Designing a minibinder against polynucleotide kinase/phosphatase

How can a small helical protein cover an oily patch while accommodating the charges around it? This site on polynucleotide kinase/phosphatase presents valine, leucine and aromatic side chains on a helix, while neighbouring strands and loops carry arginine, lysine and histidine. Burying nonpolar surface is generally favourable, but stripping water from a polar group is costly unless it finds a new partner. All structures and outcomes here are computed rather than measured, and the predicted effects on binding may be mistaken.

Target sequence: MSKILFLDLDGTVRKSKSGATFINDPYDQELIVGVEDAIARYHDYKIIGVTNQGGIIAGYKSLENCFEEQRQTLKLLPQMSLLLFCTDNGNTMFRLSQQGLKMHGMPIMTNRSNHFGNFRKPNPGMIVFGLLYSREKLEEVLMVGDRTEDQQAANNANIPFMWAEEWRNGK

Starting binder: LKEEVEELMSELKELFGEVDEKLSKEVDETGSEEAQEKYDEFIYGSIQTYEAVEIAGLPLEEQIEILKAYIKHLRKLLQ

The binder has 79 residues, so any higher residue number belongs to the target. Each variant is made from, and compared with, the reference: the best design so far, initially the starting binder.

1. What does Y50F+I55V do on the binder's second helix? Prediction: the modelled interface deteriorates. F50 keeps tyrosine's contacts with target V128, L131 and L132, but the shorter V55 loses A157 and only grazes N156 and N158. Lost reach at position 55 is a plausible cause, although the paired edits cannot be separated.

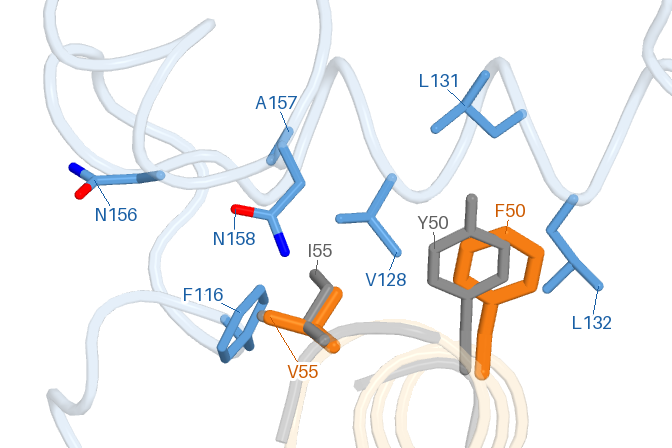
Y50F+I55V near target V128, L131, L132 and A157, with old side chains gray, new ones orange and target residues blue. Dashes in these pictures mark polar contacts in a single prediction; a bond that most other predictions lack is treated as absent in the text.

2. What follows when S24Y puts a ring on the first helix? Prediction: the modelled interface improves. Like serine, tyrosine rests against target K102, but it also hydrogen-bonds to the backbone of M103, and binder D40 gains contact with P107. The longer side chain probably helps by reaching a polar partner that serine cannot. This variant becomes the reference.

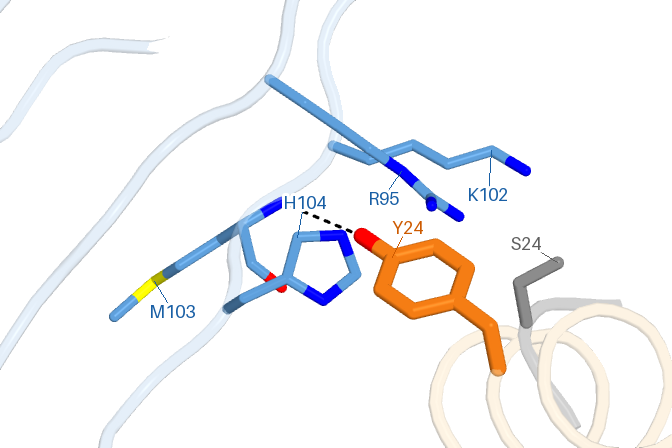
S24Y beside target K102, M103 and H104.

3. How does the charge reversal E14K fare on the first helix? Prediction: it makes the modelled interface deteriorate. Glutamate lies at the fringe of target R135, whereas lysine finds no lasting partner. Binder K13 gains a hydrogen bond to the E136 backbone, but replacing a negative charge with a positive one near arginine may cost more.

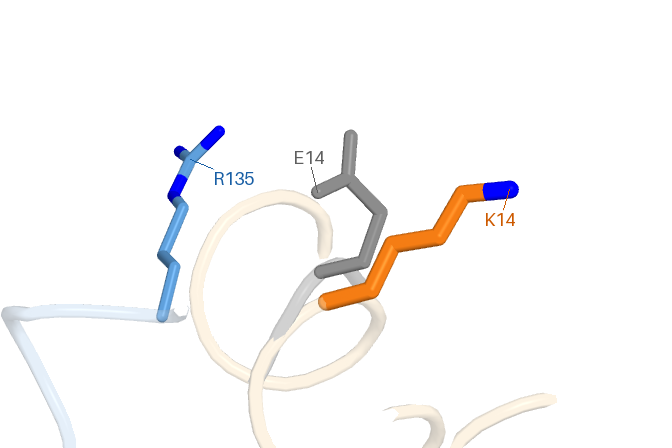
E14K near target R135.

4. What is the effect of Y24E+Q48W+I55S, spanning both helices? Prediction: the modelled interface deteriorates. E24 trades the hydrogen bond to target M103 for a salt bridge with K102. W48 lies against N114 and F116, where glutamine only brushed R112. S55 hydrogen-bonds to N158 but gives up isoleucine's contacts with F116 and A157. That loss of nonpolar cover may outweigh the new polar bonds, though no edit is isolated.

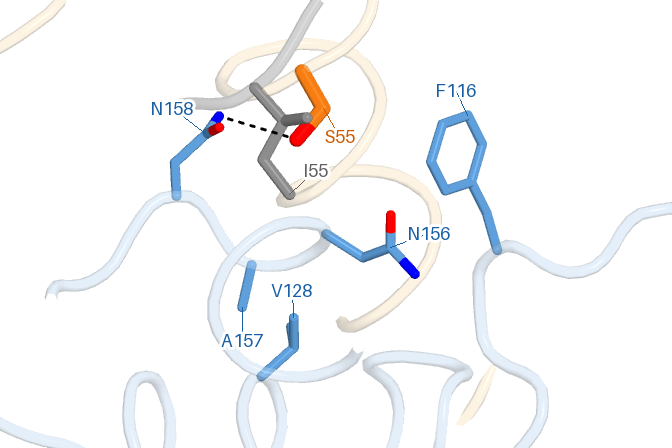
I55S among target F116, A157 and N158.

5. How does the second helix respond to Y39Q+I47T+Q48W? Prediction: the modelled interface deteriorates sharply. In the reference, Y39 leans on target H104 and hydrogen-bonds to it, I47 meets F116 and V128, and Q48 skims R112. The variant cannot be placed reliably, so its contacts are unknown. Replacing two packing residues with smaller, more polar ones may remove too much support.

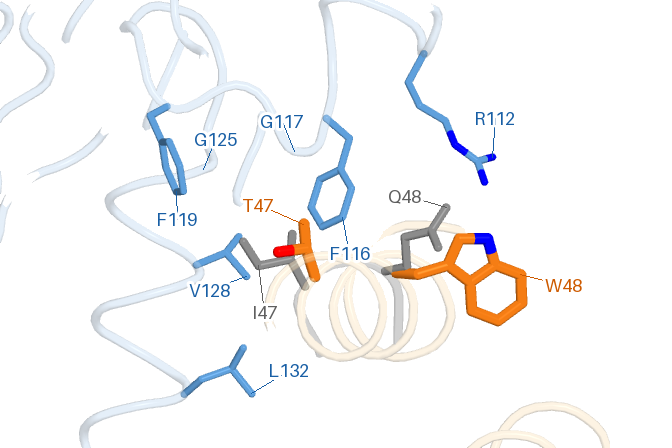
I47T+Q48W superimposed on the reference pose, near target R112, F116 and V128.

6. What happens with leucine at two nonpolar positions, F16L+I47L? Prediction: a large deterioration of the modelled interface follows. The binder shifts, and position 16 leaves target F129, L132 and Y133 for R135. L47 moves onto that vacated patch, away from F116 and V128, while binder K13 loses R135. Both replacements are hydrophobic, which suggests that shape matters here as well as oiliness.

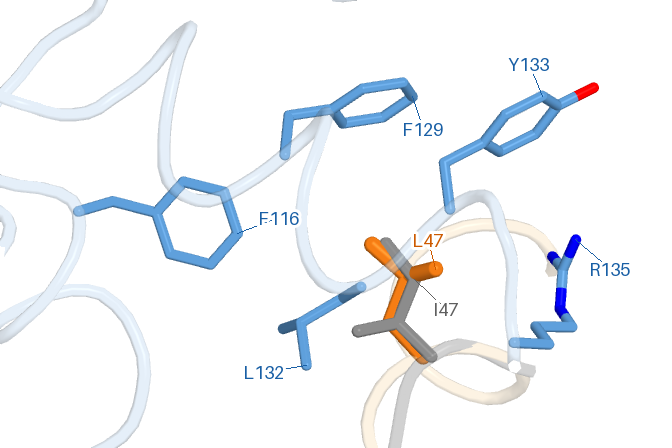
I47L with the old binder superimposed on the new pose, near target F116, F129, L132 and Y133.

7. What does K13W bring to the first helix? Prediction: the modelled interface deteriorates markedly. Lysine lies along target R135, while tryptophan spreads across L132, R135, E136 and K137. Meanwhile binder F16 loses F129, although I47 gains F119. The bulky ring may win its local contacts at the expense of the neighbouring fit, so touching more residues need not help.

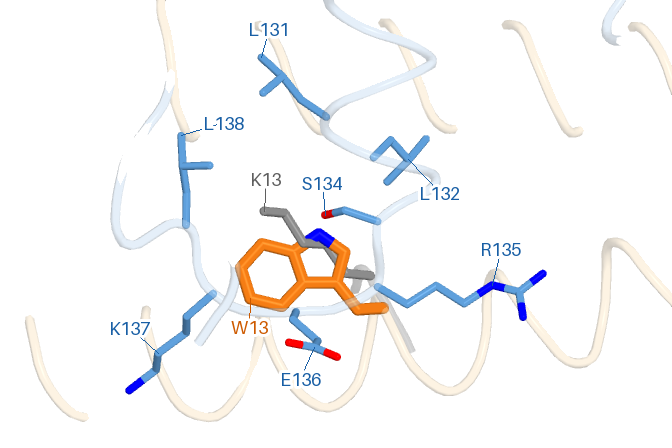
K13W beside target L132, R135, E136 and K137.

8. How does E18K, further along that helix, compare with the reference? Prediction: here the modelled interface deteriorates. Both side chains make only glancing contact with target R135. Elsewhere, binder I47 gains F119 and D40 loses P107. The contacts offer no clear explanation, though repulsion between lysine and this basic surface is possible.

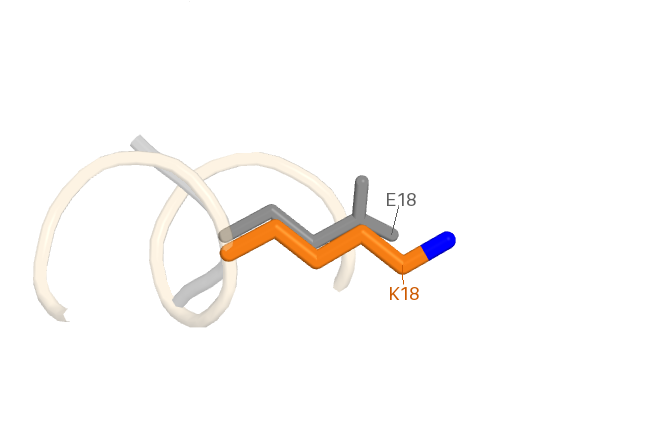
E18K, with no target residue near enough to be drawn.

9. What comes of Y24D+Q48M? Prediction: the modelled interface improves. D24 gives up tyrosine's bond to target M103 and forms a salt bridge with K102. M48 has no persistent partner, where glutamine had only a marginal one in R112. Elsewhere, binder Q36 bonds to the M103 backbone, Y39 bonds to R95, and E21 pairs with R135. This polar network may explain the gain, but E24 also reached K102 in variant 4, so that bridge alone guarantees nothing. Both edits enter the reference.

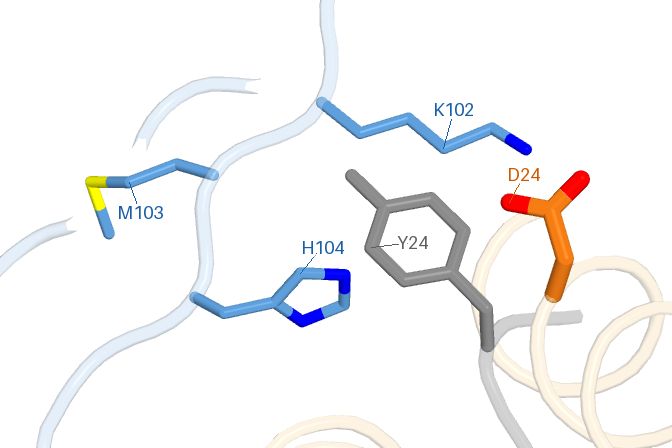
Y24D beside target K102, M103 and H104.

10. What does K13R+E21Y change on the first helix? Prediction: the modelled interface holds about level. R13 keeps contact with target R135 and adds E136, but lacks lysine's hydrogen bond to the L131 backbone. Y21 loses the salt bridge with R135 and finds no substitute, while binder M48 gains H115. Gains and losses may cancel, and the reference stays.

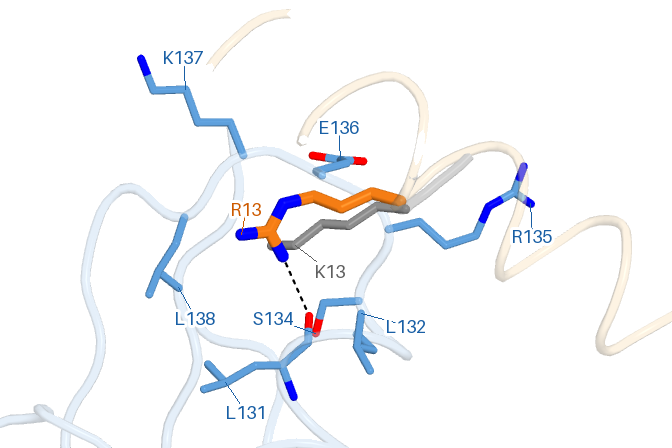
K13R near target L131, R135 and E136.

11. What if E51F replaces an acid with a ring on the second helix? Prediction: little changes in the modelled interface. Glutamate touches target V128, whereas phenylalanine touches F116. This looks like an even exchange of packing partners, and the edit is not kept.

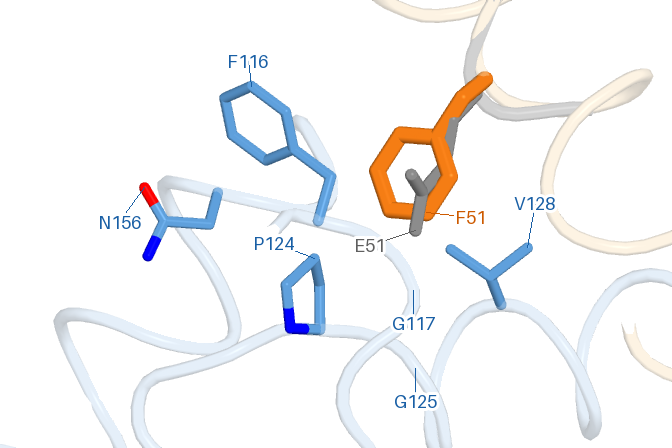
E51F near target F116 and V128.

12. How do three edits to aromatic residues, F16Y+Y44F+Y50A, play out? Prediction: the modelled interface deteriorates severely. In the reference, F16 covers target F129, L132 and Y133; Y44 meets M106, P107 and T110; and Y50 covers V128, L131 and L132. No dependable arrangement emerges for the variant. Removing the ring at 50 or burying a hydroxyl at 16 could be responsible, but the edit at 44 cannot be excluded.

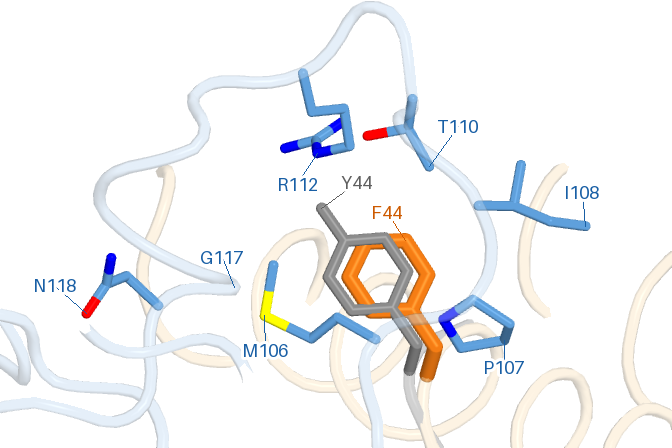
Y44F near target M106, P107 and T110.

13. What results when E41L+E54I makes two second-helix acids nonpolar? Prediction: the modelled interface is essentially unchanged. L41 has a looser contact with target P107 than glutamate had, and position 54 stays at the margin of N158. Neither new side chain appears buried enough to profit from being hydrophobic. The reference stands.

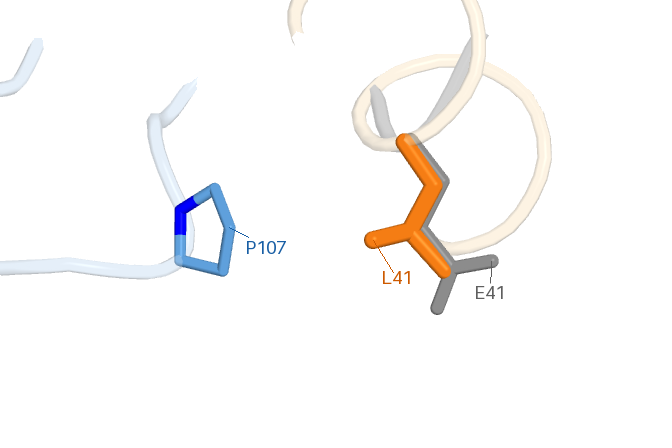
E41L beside target P107.

14. What does K13E do next to target R135? Prediction: with this edit the modelled interface deteriorates. E13 still lies against R135, but forms no salt bridge and loses lysine's bond to the L131 backbone. R135 also loses its hydrogen bond to the binder's G17 backbone and its salt bridge with E21. The added acid seems to unsettle an arginine that already has partners.

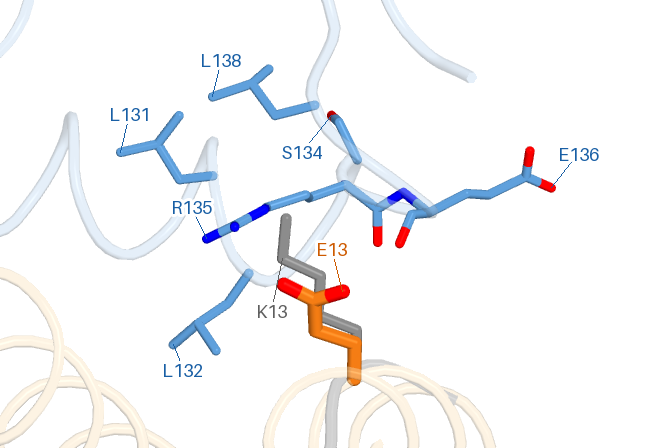
K13E near target L131 and R135.

15. Where does D20E+Q36Y+I55V lead? Prediction: the modelled interface deteriorates steeply. E20 preserves the salt bridge with target R95, and V55 keeps A157 while adding F116. Y36, however, loses glutamine's bond to the M103 backbone, binder Y39 loses its bond to R95, and D40 leaves H104. Disruption along the target's strands probably outweighs the new salt bridges from binder D24 and D28, though no single edit can be blamed.

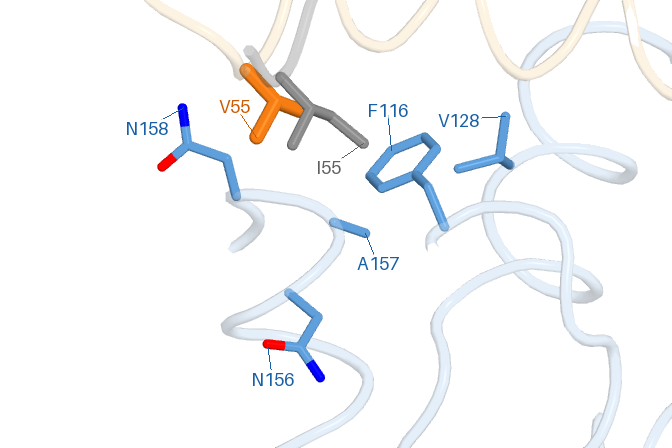
I55V near target F116 and A157.

16. What is the consequence of F16N on the first helix? Prediction: the modelled interface deteriorates. Phenylalanine sits against target F129, L132 and Y133, while the small, polar asparagine scarcely reaches L132. Because this edit comes alone, it is the cleanest evidence that the patch favours a large nonpolar partner at position 16.

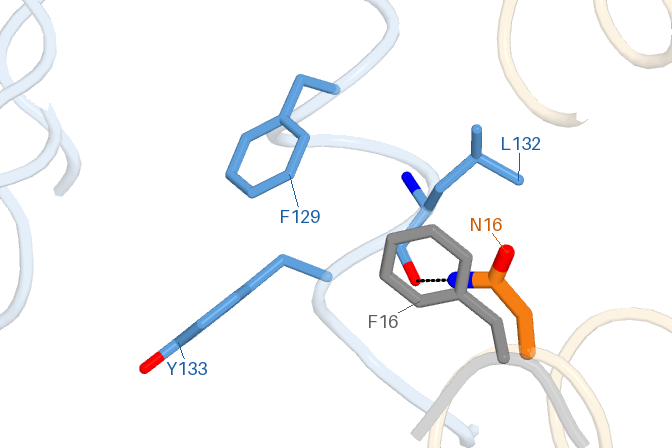
F16N facing target F129, L132 and Y133.

17. How does K13L+Y39W+E51A fare across the two helices? Prediction: the modelled interface improves. L13 gives up the bond to target L131 and nestles against L132, R135 and E136. W39 loses tyrosine's bond to R95 but spans K102 as well as H104, and position 51 moves from V128 to F116. Binder S46 gains L132 and M48 gains H115 and F116, although F16 loses Y133 and G17 loses its bond to R135. Broader packing plausibly repays the lost hydrogen bonds, and F16 retains F129, unlike with K13W. The three edits share the credit and join the reference.

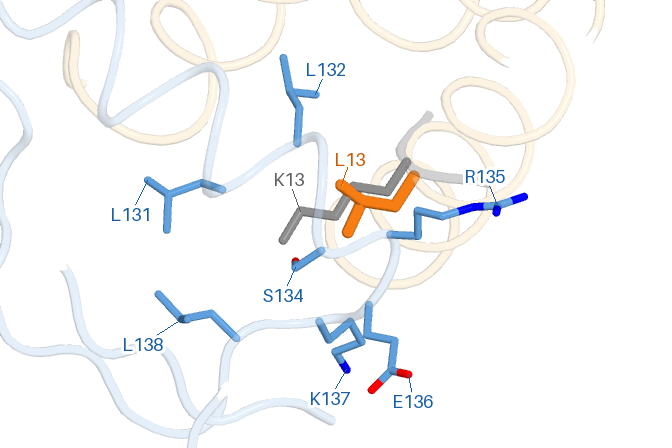
K13L beside target L132, R135 and E136.

18. What does I43M+I47H do in the middle of the second helix? Prediction: this pair makes the modelled interface deteriorate. M43 keeps isoleucine's contacts with target H104 and F129. H47 retains V128 and F129 and exchanges F119 for M106 and G125, while binder F16 loses F129 and Y44 loses H115. A polar ring may suit this oily patch poorly, or either replacement may displace its neighbours.

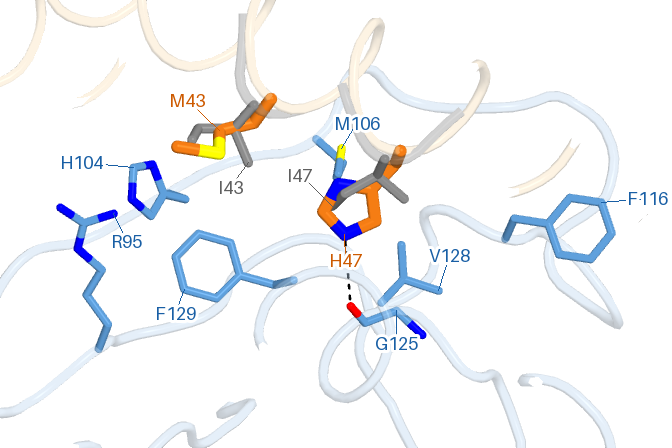
I43M+I47H among target H104, M106, G125, V128 and F129.

The best design overall is variant 17, which carries K13L+S24D+Y39W+Q48M+E51A relative to the starting binder. Its modelled interface is greatly improved over the start and is predicted with confidence.

Final sequence: LKEEVEELMSELLELFGEVDEKLDKEVDETGSEEAQEKWDEFIYGSIMTYAAVEIAGLPLEEQIEILKAYIKHLRKLLQ

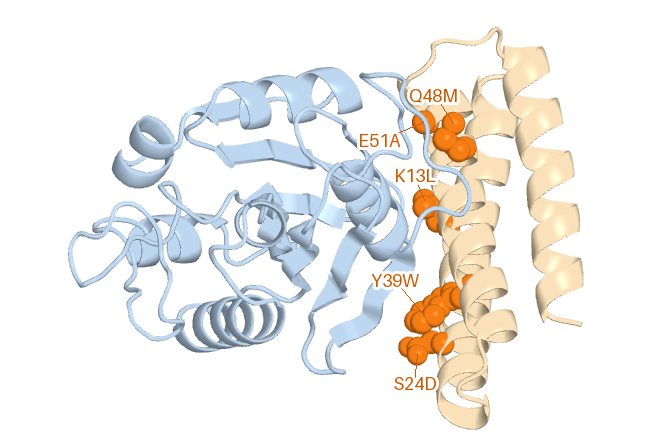
The whole final complex, with the target pale blue, the binder pale orange and side chains that differ from the start shown as orange spheres.

The predictions favour a closely fitted nonpolar centre. Binder F16, I43, I47 and Y50 together cover target V128, F129, L131 and L132, with Y44 reaching M106 and P107, and I55 reaching F116 and A157. The case for phenylalanine at 16 is the most direct, while support for isoleucine at 43, 47 and 55 and for rings at 44 and 50 comes from contacts and combined edits. Around this centre, the favoured combination has a medium-sized leucine at 13, a broad tryptophan at 39, methionine at 48 and alanine at 51.

At the basic rim, the predictions favour acids: binder E6 for target K137, D20 for R95, and D24 and D28 for K102. Polar Q36 and D40 add hydrogen bonds to the target backbone at M103 and G105. Changes to avoid are lysine at 14 or 18, tryptophan or glutamate at 13, and combinations that shrink or reshape the central nonpolar side chains or make them polar.